Scientist: The target is the SRCR domain of mouse SSC5D, a soluble scavenger receptor cysteine-rich protein: LRLVSGPHGCAGRLEVWHGGRWGTVCDDGWDLRDAAVACRELGCGGALAAPGGARFGPGEGPVWMDDVGCGGGEEALRDCPRSPWGRSNCDHTEDAGLVCT

The starting binder is a nanobody, numbered sequentially along its chain: QVQLVESGGGLVQPGGSLRLSCVASGFTSEYDDYTVMGWFRQAPGKEREGLSRISSFDGEYTSYSDSVKGRFTISRDNAKNTVYLQMNSLKPEDTAVYYCARLKGSKIRPRNADYWGQGTQVTVSS

Colleague: The structures and the shifts in binding are all computed predictions, not measurements.

Scientist: The binder's Tyr61, in CDR2, rests against the target's Thr93. What does Tyr61Trp do to binding?

Colleague: It weakens predicted binding, so the starting design remains the reference, our best so far. The variant has no reliable pose, leaving the cause uncertain, though the larger indole may fit poorly here.

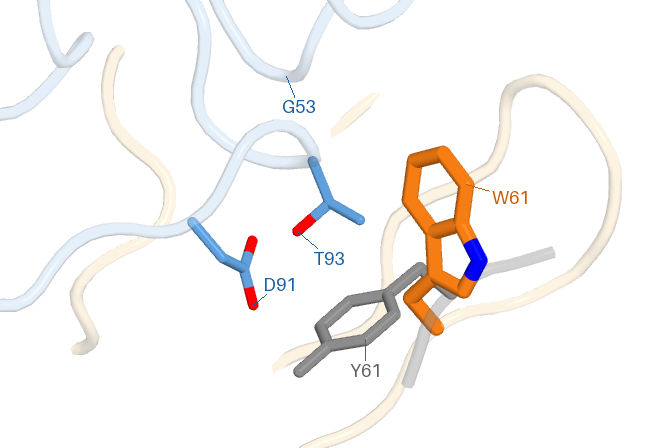
Tyr61Trp near the target's Gly53, Asp91 and Thr93, with the old side chain gray, the new one orange and target residues blue. Each close-up shows one of several predicted models, with close polar atoms joined by dashes; the discussion ignores those that don't recur across predictions.

Scientist: In CDR3, Ser106 hydrogen-bonds to the target's Asp27 through both backbone and side chain, and touches its Glu94. Any binding benefit from Ser106Asn together with Tyr61Ser?

Colleague: None. The pair is a large predicted liability, and the binder cannot be placed with confidence. Serine removes the ring at 61, while asparagine may be too long for the bonds at 106. Either could be responsible.

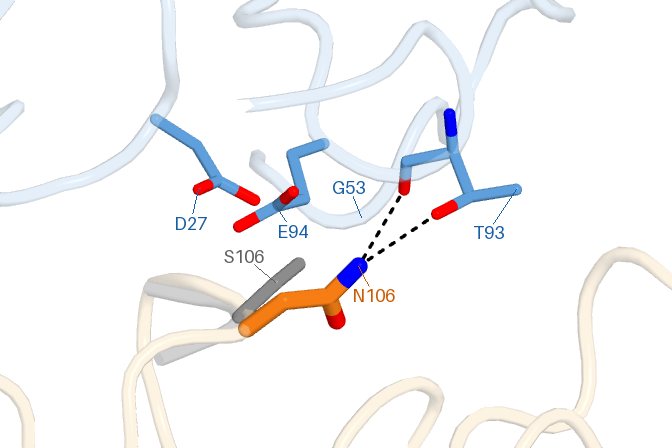
Ser106Asn beside the target's Asp27, Gly53, Thr93 and Glu94.

Scientist: Ser56 in CDR2 makes no consistent contact with the target. Ser56Gly would impair recognition. True?

Colleague: Not true; predicted recognition improves, and this becomes the reference. Gly56 forms a backbone-to-backbone hydrogen bond with the target's Gly53, although the binder's Asn112 loses its bond to the target's Asp28. Glycine's small size and flexibility probably let the two backbones meet.

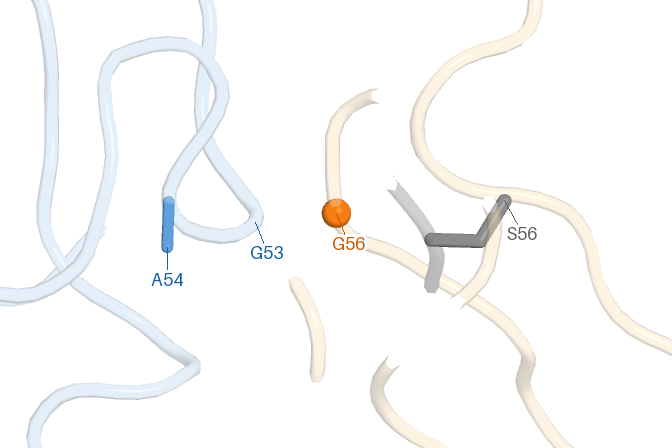
Ser56Gly with the target's Gly53 and Ala54.

Scientist: Val36 in CDR1 grazes the target's Gly52 and Gly53, and Ser106 still bonds to the target's Asp27. Does a variant with Val36Ile and Ser106Ile hold on more tightly?

Colleague: Seemingly not; its modelled grip loosens greatly, and no dependable pose emerges. Isoleucine at 106 has no hydroxyl to offer the aspartate, which is a plausible cause, but extra bulk at 36 could also contribute.

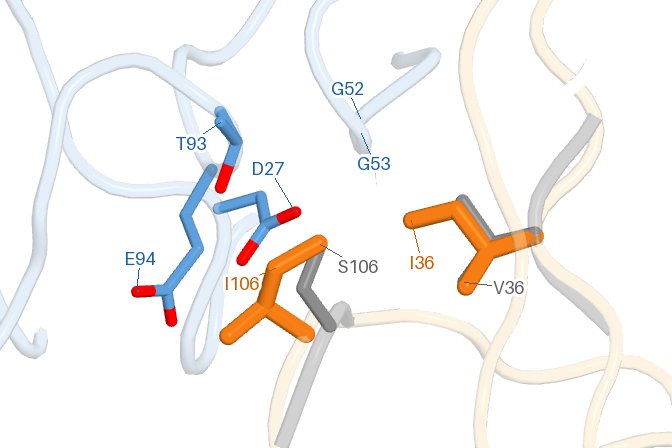
Ser106Ile and Val36Ile laid onto the reference pose, with the target's Asp27, Gly52, Gly53 and Glu94.

Scientist: Phe57 in CDR2 lies against the target's Arg55. Suppose someone swaps in Phe57Pro. Is that an upgrade?

Colleague: No, the prediction is more of a wash, and the reference stays. Proline only brushes the target's Ala54 and Arg55, which suggests the aromatic ring is dispensable.

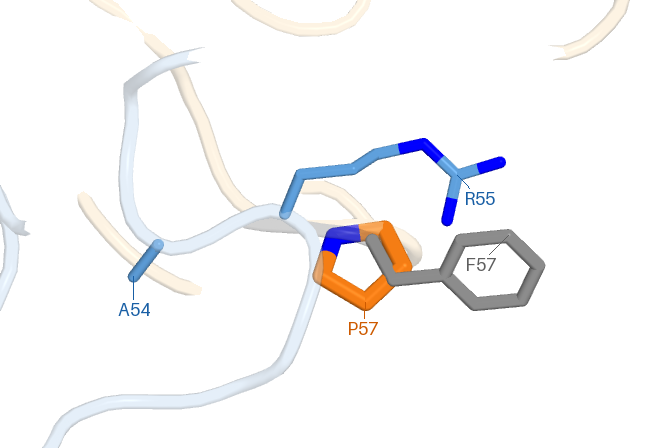
Phe57Pro next to the target's Ala54 and Arg55.

Scientist: Thr35 in CDR1 touches the target's Arg55 and hydrogen-bonds to it. What does Thr35Tyr do to binding?

Colleague: It greatly strengthens predicted binding and joins Ser56Gly in the reference. Tyr35 lies against the target's Ala49 and Ala50 and hydrogen-bonds to the Ala50 backbone. Its binder neighbours gain too: Tyr31 reaches the target's Leu48, and Tyr34 its Pro51 and Phe56. Small alanines leave backbone accessible, so this patch probably suits a ring that covers nonpolar surface while carrying a hydroxyl.

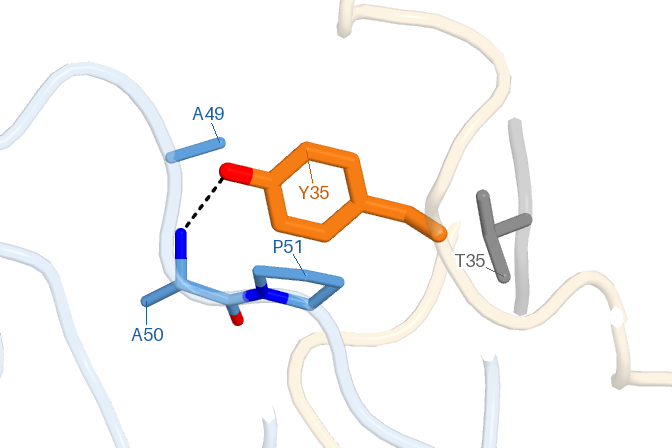
Thr35Tyr with the target's Ala49, Ala50 and Pro51, the old binder laid onto the new pose.

Scientist: Gly105 in CDR3 skims the target's Asp27, the hydrogen-bond partner of the binder's Ser106. Any benefit from Gly105Tyr with Ser106Gly?

Colleague: None; together they are a severe predicted liability. Tyr105 contacts the target's Asp27 and bonds to its Trp30 backbone, while Gly106 keeps only the backbone bond to Asp27. The binder shifts, gaining some contacts, but its Tyr31 leaves the target's Leu48 and its Tyr34 leaves Pro51 and Arg55. Both the displacement and the missing serine hydroxyl may matter.

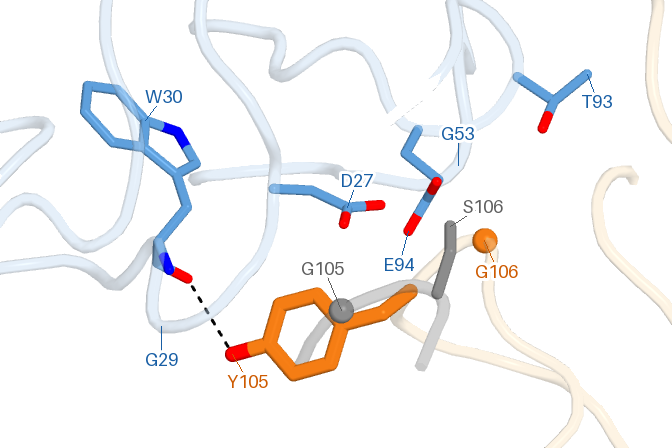
Ser106Gly and Gly105Tyr among the target's Asp27, Gly29, Trp30 and Glu94.

Scientist: Asp33 in CDR1 now only grazes the target's Arg55, while the binder's Phe57 leans on it. Asp33Arg with Phe57Pro would impair recognition. True?

Colleague: Not true; recognition is predicted to improve, and both changes enter the reference. Arg33 hydrogen-bonds through its backbone to the target's Arg55, and Pro57 sits against that residue. The binder's Val36 and Lys107 gain contact with the target's Gly52 and Asp28, respectively, though Gly56 loses its backbone bond. Charge attraction cannot explain an arginine beside an arginine, so the loops may simply settle better. Proline alone is neutral in an earlier background, but that doesn't establish which change helps here.

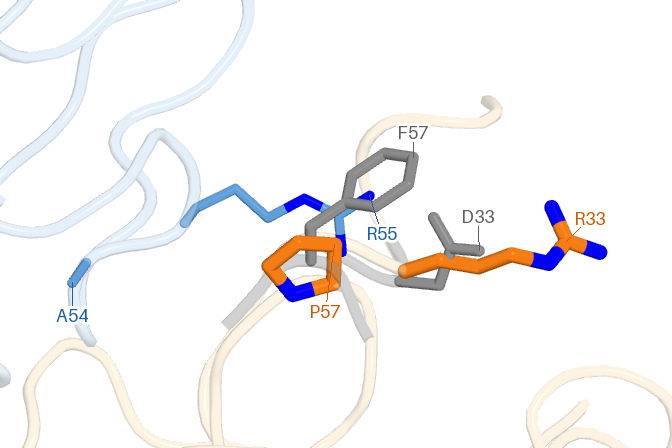
Phe57Pro and Asp33Arg around the target's Ala54 and Arg55.

Scientist: The binder's Tyr61 now covers the target's Ala54, Pro58 and Thr93. Does the Tyr61Met variant hold on more tightly?

Colleague: Seemingly not; its computed grip loosens. Methionine touches the same residues. Elsewhere in the binder, Gly56 regains its bond, while Val36 and Ser106 lose packing against the target's Gly52 and Glu94. Since tryptophan also fares worse, the site may prefer a ring of tyrosine's size to either a flexible chain or a larger ring.

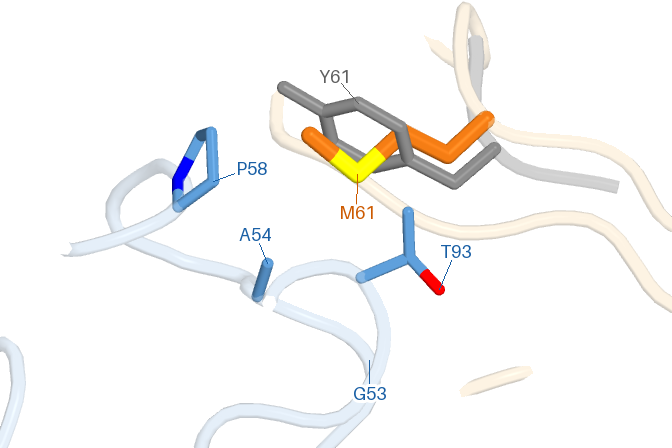
Tyr61Met with the target's Gly53, Ala54, Pro58 and Thr93.

Scientist: The binder's Tyr34 nestles among the target's Pro51, Arg55, Phe56 and Val99, and the binder's Gly56 lightly touches the target's Gly53, Ala54 and Arg55. Would Tyr34Val with Gly56Ala be an upgrade?

Colleague: No, a steep predicted downgrade. Val34 keeps only Pro51 and Arg55, and Ala56 just brushes Arg55. The binder's Tyr35 also loses its packing on the target's Ala49, Ala50 and Pro51. Valine looks too short to span the patch, though the added methyl at 56 may share the blame.

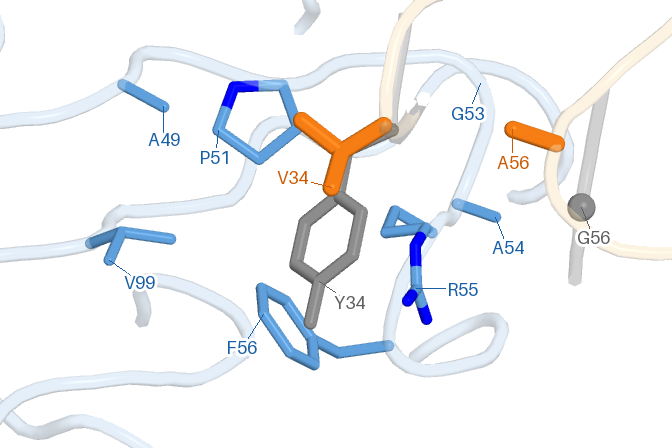
Tyr34Val and Gly56Ala with the target's Pro51, Gly53, Arg55, Phe56 and Val99.

Scientist: Lys107 in CDR3 touches the target's Asp28, bonds to its Asn89 backbone and forms a salt bridge with its Glu94. What does Lys107Tyr do when paired with Gly56Asp at that lightly touching glycine?

Colleague: The pair sharply weakens predicted binding, leaving no trustworthy pose. Tyrosine cannot supply the positive charge for that salt bridge, and aspartate may crowd the target's backbone. Their effects cannot be separated.

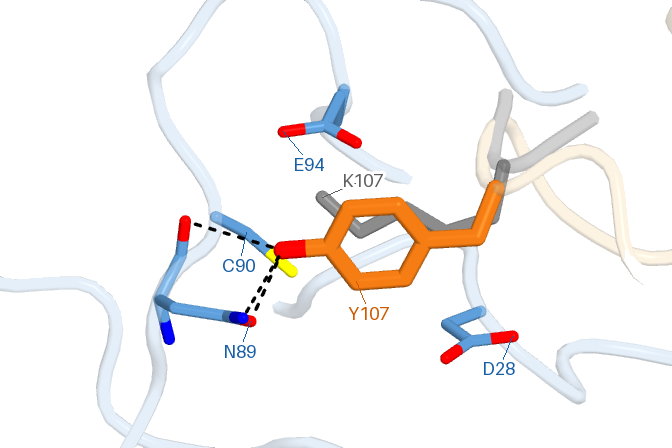
Lys107Tyr near the target's Asp28, Asn89, Cys90 and Glu94.

Scientist: The binder's Tyr34 has the target's positive Arg55 among its otherwise nonpolar partners. Any benefit from Tyr34Asp alone?

Colleague: None. It's a major predicted liability. Asp34 does form a salt bridge with Arg55, but gives up the target's Pro51, Phe56 and Val99, and the binder's Tyr35 and Val36 lose packing too. One charge pair apparently cannot repay the loss of a ring covering hydrophobic surface.

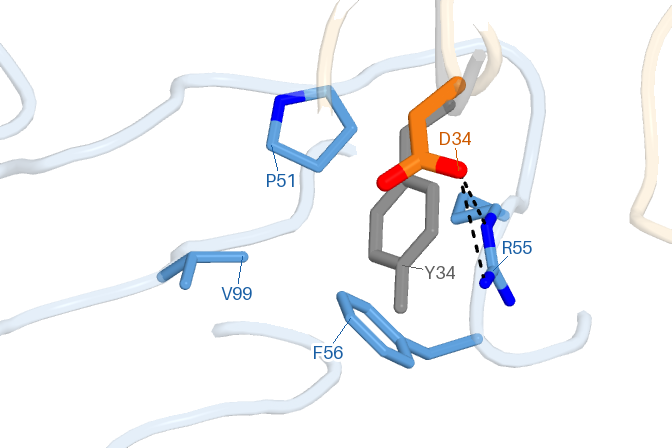
Tyr34Asp among the target's Pro51, Arg55, Phe56 and Val99.

Scientist: The binder's Gly105 still just skims the target's Asp27. Gly105Tyr on its own would impair recognition. True?

Colleague: True, predicted recognition is badly impaired. Tyr105 spreads over the target's Asp27, Asp28, Gly29 and Trp30, but the binder's Tyr35 loses the target's Ala49 and Ala50, hydrogen bond included. With Ser106 intact, the tyrosine alone is enough to do harm, probably by levering CDR1 away from its patch.

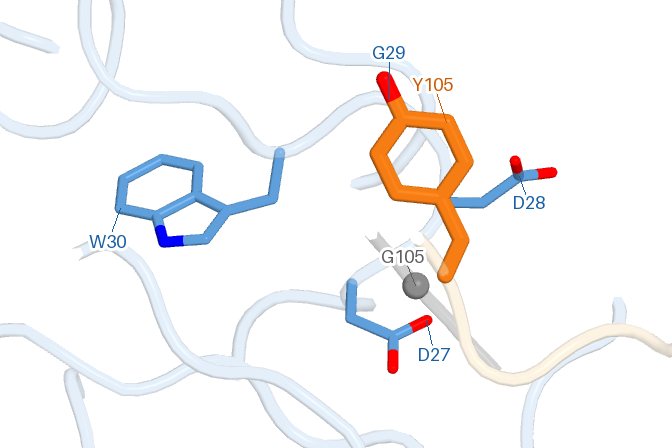
Gly105Tyr beside the target's Asp27, Asp28, Gly29 and Trp30.

Scientist: Take Gly105Tyr again and add Tyr61Phe, at the ring over the target's Ala54, Pro58 and Thr93. Does that variant hold on more tightly?

Colleague: Seemingly not; its modelled grip is far looser than the reference's. Phe61 keeps those partners, while Tyr105 makes the same contacts as before and Tyr35 suffers the same losses. Gly105Tyr could account for the drop, so this says little about the hydroxyl at 61.

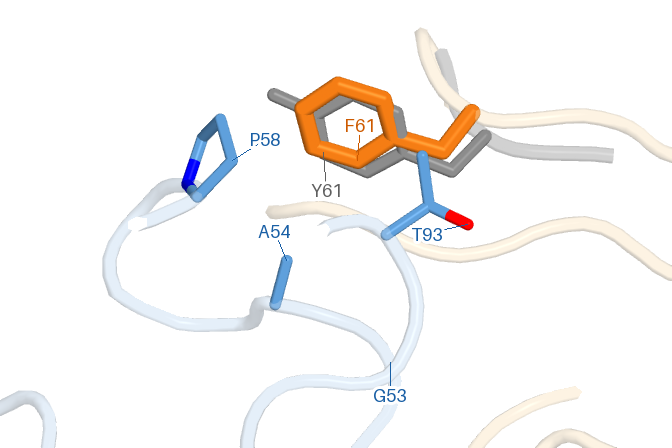
Tyr61Phe with the target's Gly53, Ala54, Pro58 and Thr93.

Scientist: Return to the binder's Tyr34, on its hydrophobic patch, and Gly56, grazing the target's Gly53 loop. Suppose someone swaps in Tyr34Trp and Gly56Gln. An upgrade?

Colleague: No, a large computed downgrade. Trp34 retains the target's Pro51, Arg55, Phe56 and Val99, and Gln56 only brushes Arg55. However, the binder's Tyr35 loses the target's Ala49 and Pro51, and Val36 loses its Gly52 contact. Either larger side chain might push these neighbours out of place.

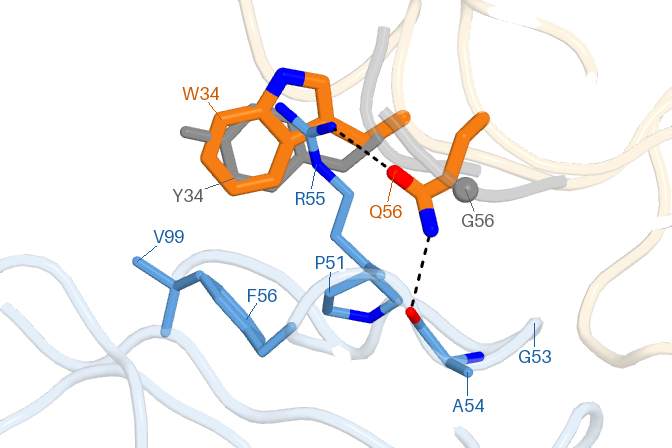
Tyr34Trp and Gly56Gln with the target's Pro51, Gly53, Arg55, Phe56 and Val99.

Scientist: Arg53 in CDR2 hydrogen-bonds to the target's Thr93. What does Arg53Phe do to binding?

Colleague: It greatly weakens predicted binding, and the pose becomes uncertain. Phenylalanine's side chain cannot donate that hydrogen bond, and a rigid, nonpolar ring probably suits this polar spot poorly.

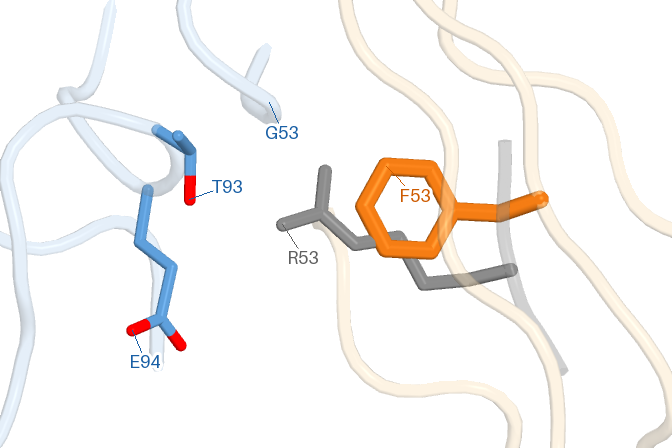
Arg53Phe near the target's Gly53, Thr93 and Glu94.

Scientist: The binder's Tyr35 covers the target's Ala49, Ala50 and Pro51 and bonds to the backbone there, while Arg109 in CDR3 forms a salt bridge with the target's Asp28. Any benefit from Tyr35Ile with Arg109His?

Colleague: None; they are a heavy predicted liability. Neither new residue keeps a consistent contact. The binder's Tyr31 also loses the target's Leu48, and Tyr34 loses Pro51 and Phe56, undoing the gains that come with Thr35Tyr. Losing the ring and losing the salt bridge may both contribute.

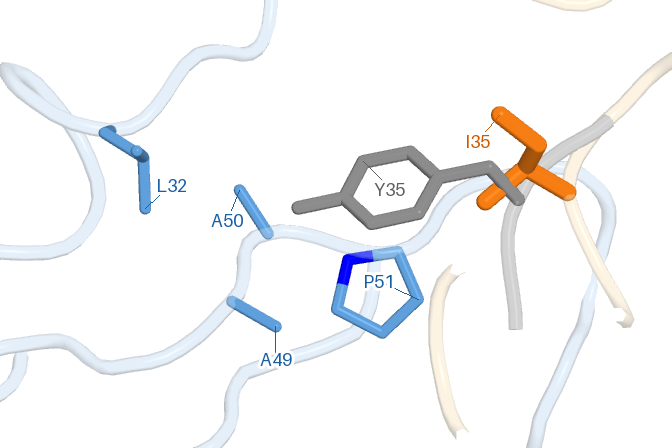
Tyr35Ile with the target's Leu32, Ala49, Ala50 and Pro51.

Scientist: Which design comes out best overall?

Colleague: The one carrying Ser56Gly, Thr35Tyr, Asp33Arg and Phe57Pro. It is predicted to bind far better than the start, with a confidently modelled interface. Its sequence is: QVQLVESGGGLVQPGGSLRLSCVASGFTSEYDRYYVMGWFRQAPGKEREGLSRISGPDGEYTSYSDSVKGRFTISRDNAKNTVYLQMNSLKPEDTAVYYCARLKGSKIRPRNADYWGQGTQVTVSS

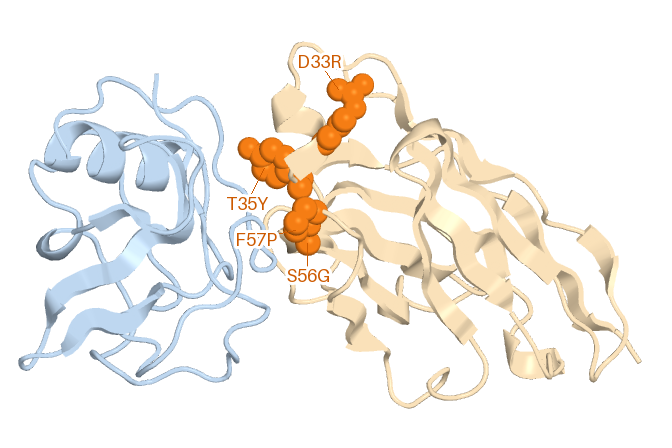
The final complex, with the target pale blue, the binder pale orange and side chains that differ from the start as orange spheres.

Scientist: So what does this target want from a binder?

Colleague: The predictions favor CDR1 tyrosines at 31, 34 and 35 over the target's nonpolar surface of Leu48 through Pro51, Phe56 and Val99. Tyr35, with its ring and its bond to the target's backbone, brings the largest gain.

In CDR2, they favor a hydrogen-bonding arginine at 53 and tyrosine at 61, both meeting the target's Thr93. Glycine does better than serine at 56, where other replacements appear only in losing pairs, and 57 tolerates proline.

In CDR3, they favor polar and positive residues facing the target's acids: Ser106 for Asp27, Lys107 for Glu94 and Arg109 for Asp28. That rests on contacts and paired changes, since none is varied alone.

They disfavor tyrosine's bulk at binder position 105, aspartate at 34, phenylalanine at 53, and methionine or tryptophan at 61. Above all, they disfavor gaining a local contact, even a salt bridge, at the cost of unseating the CDR1 tyrosines.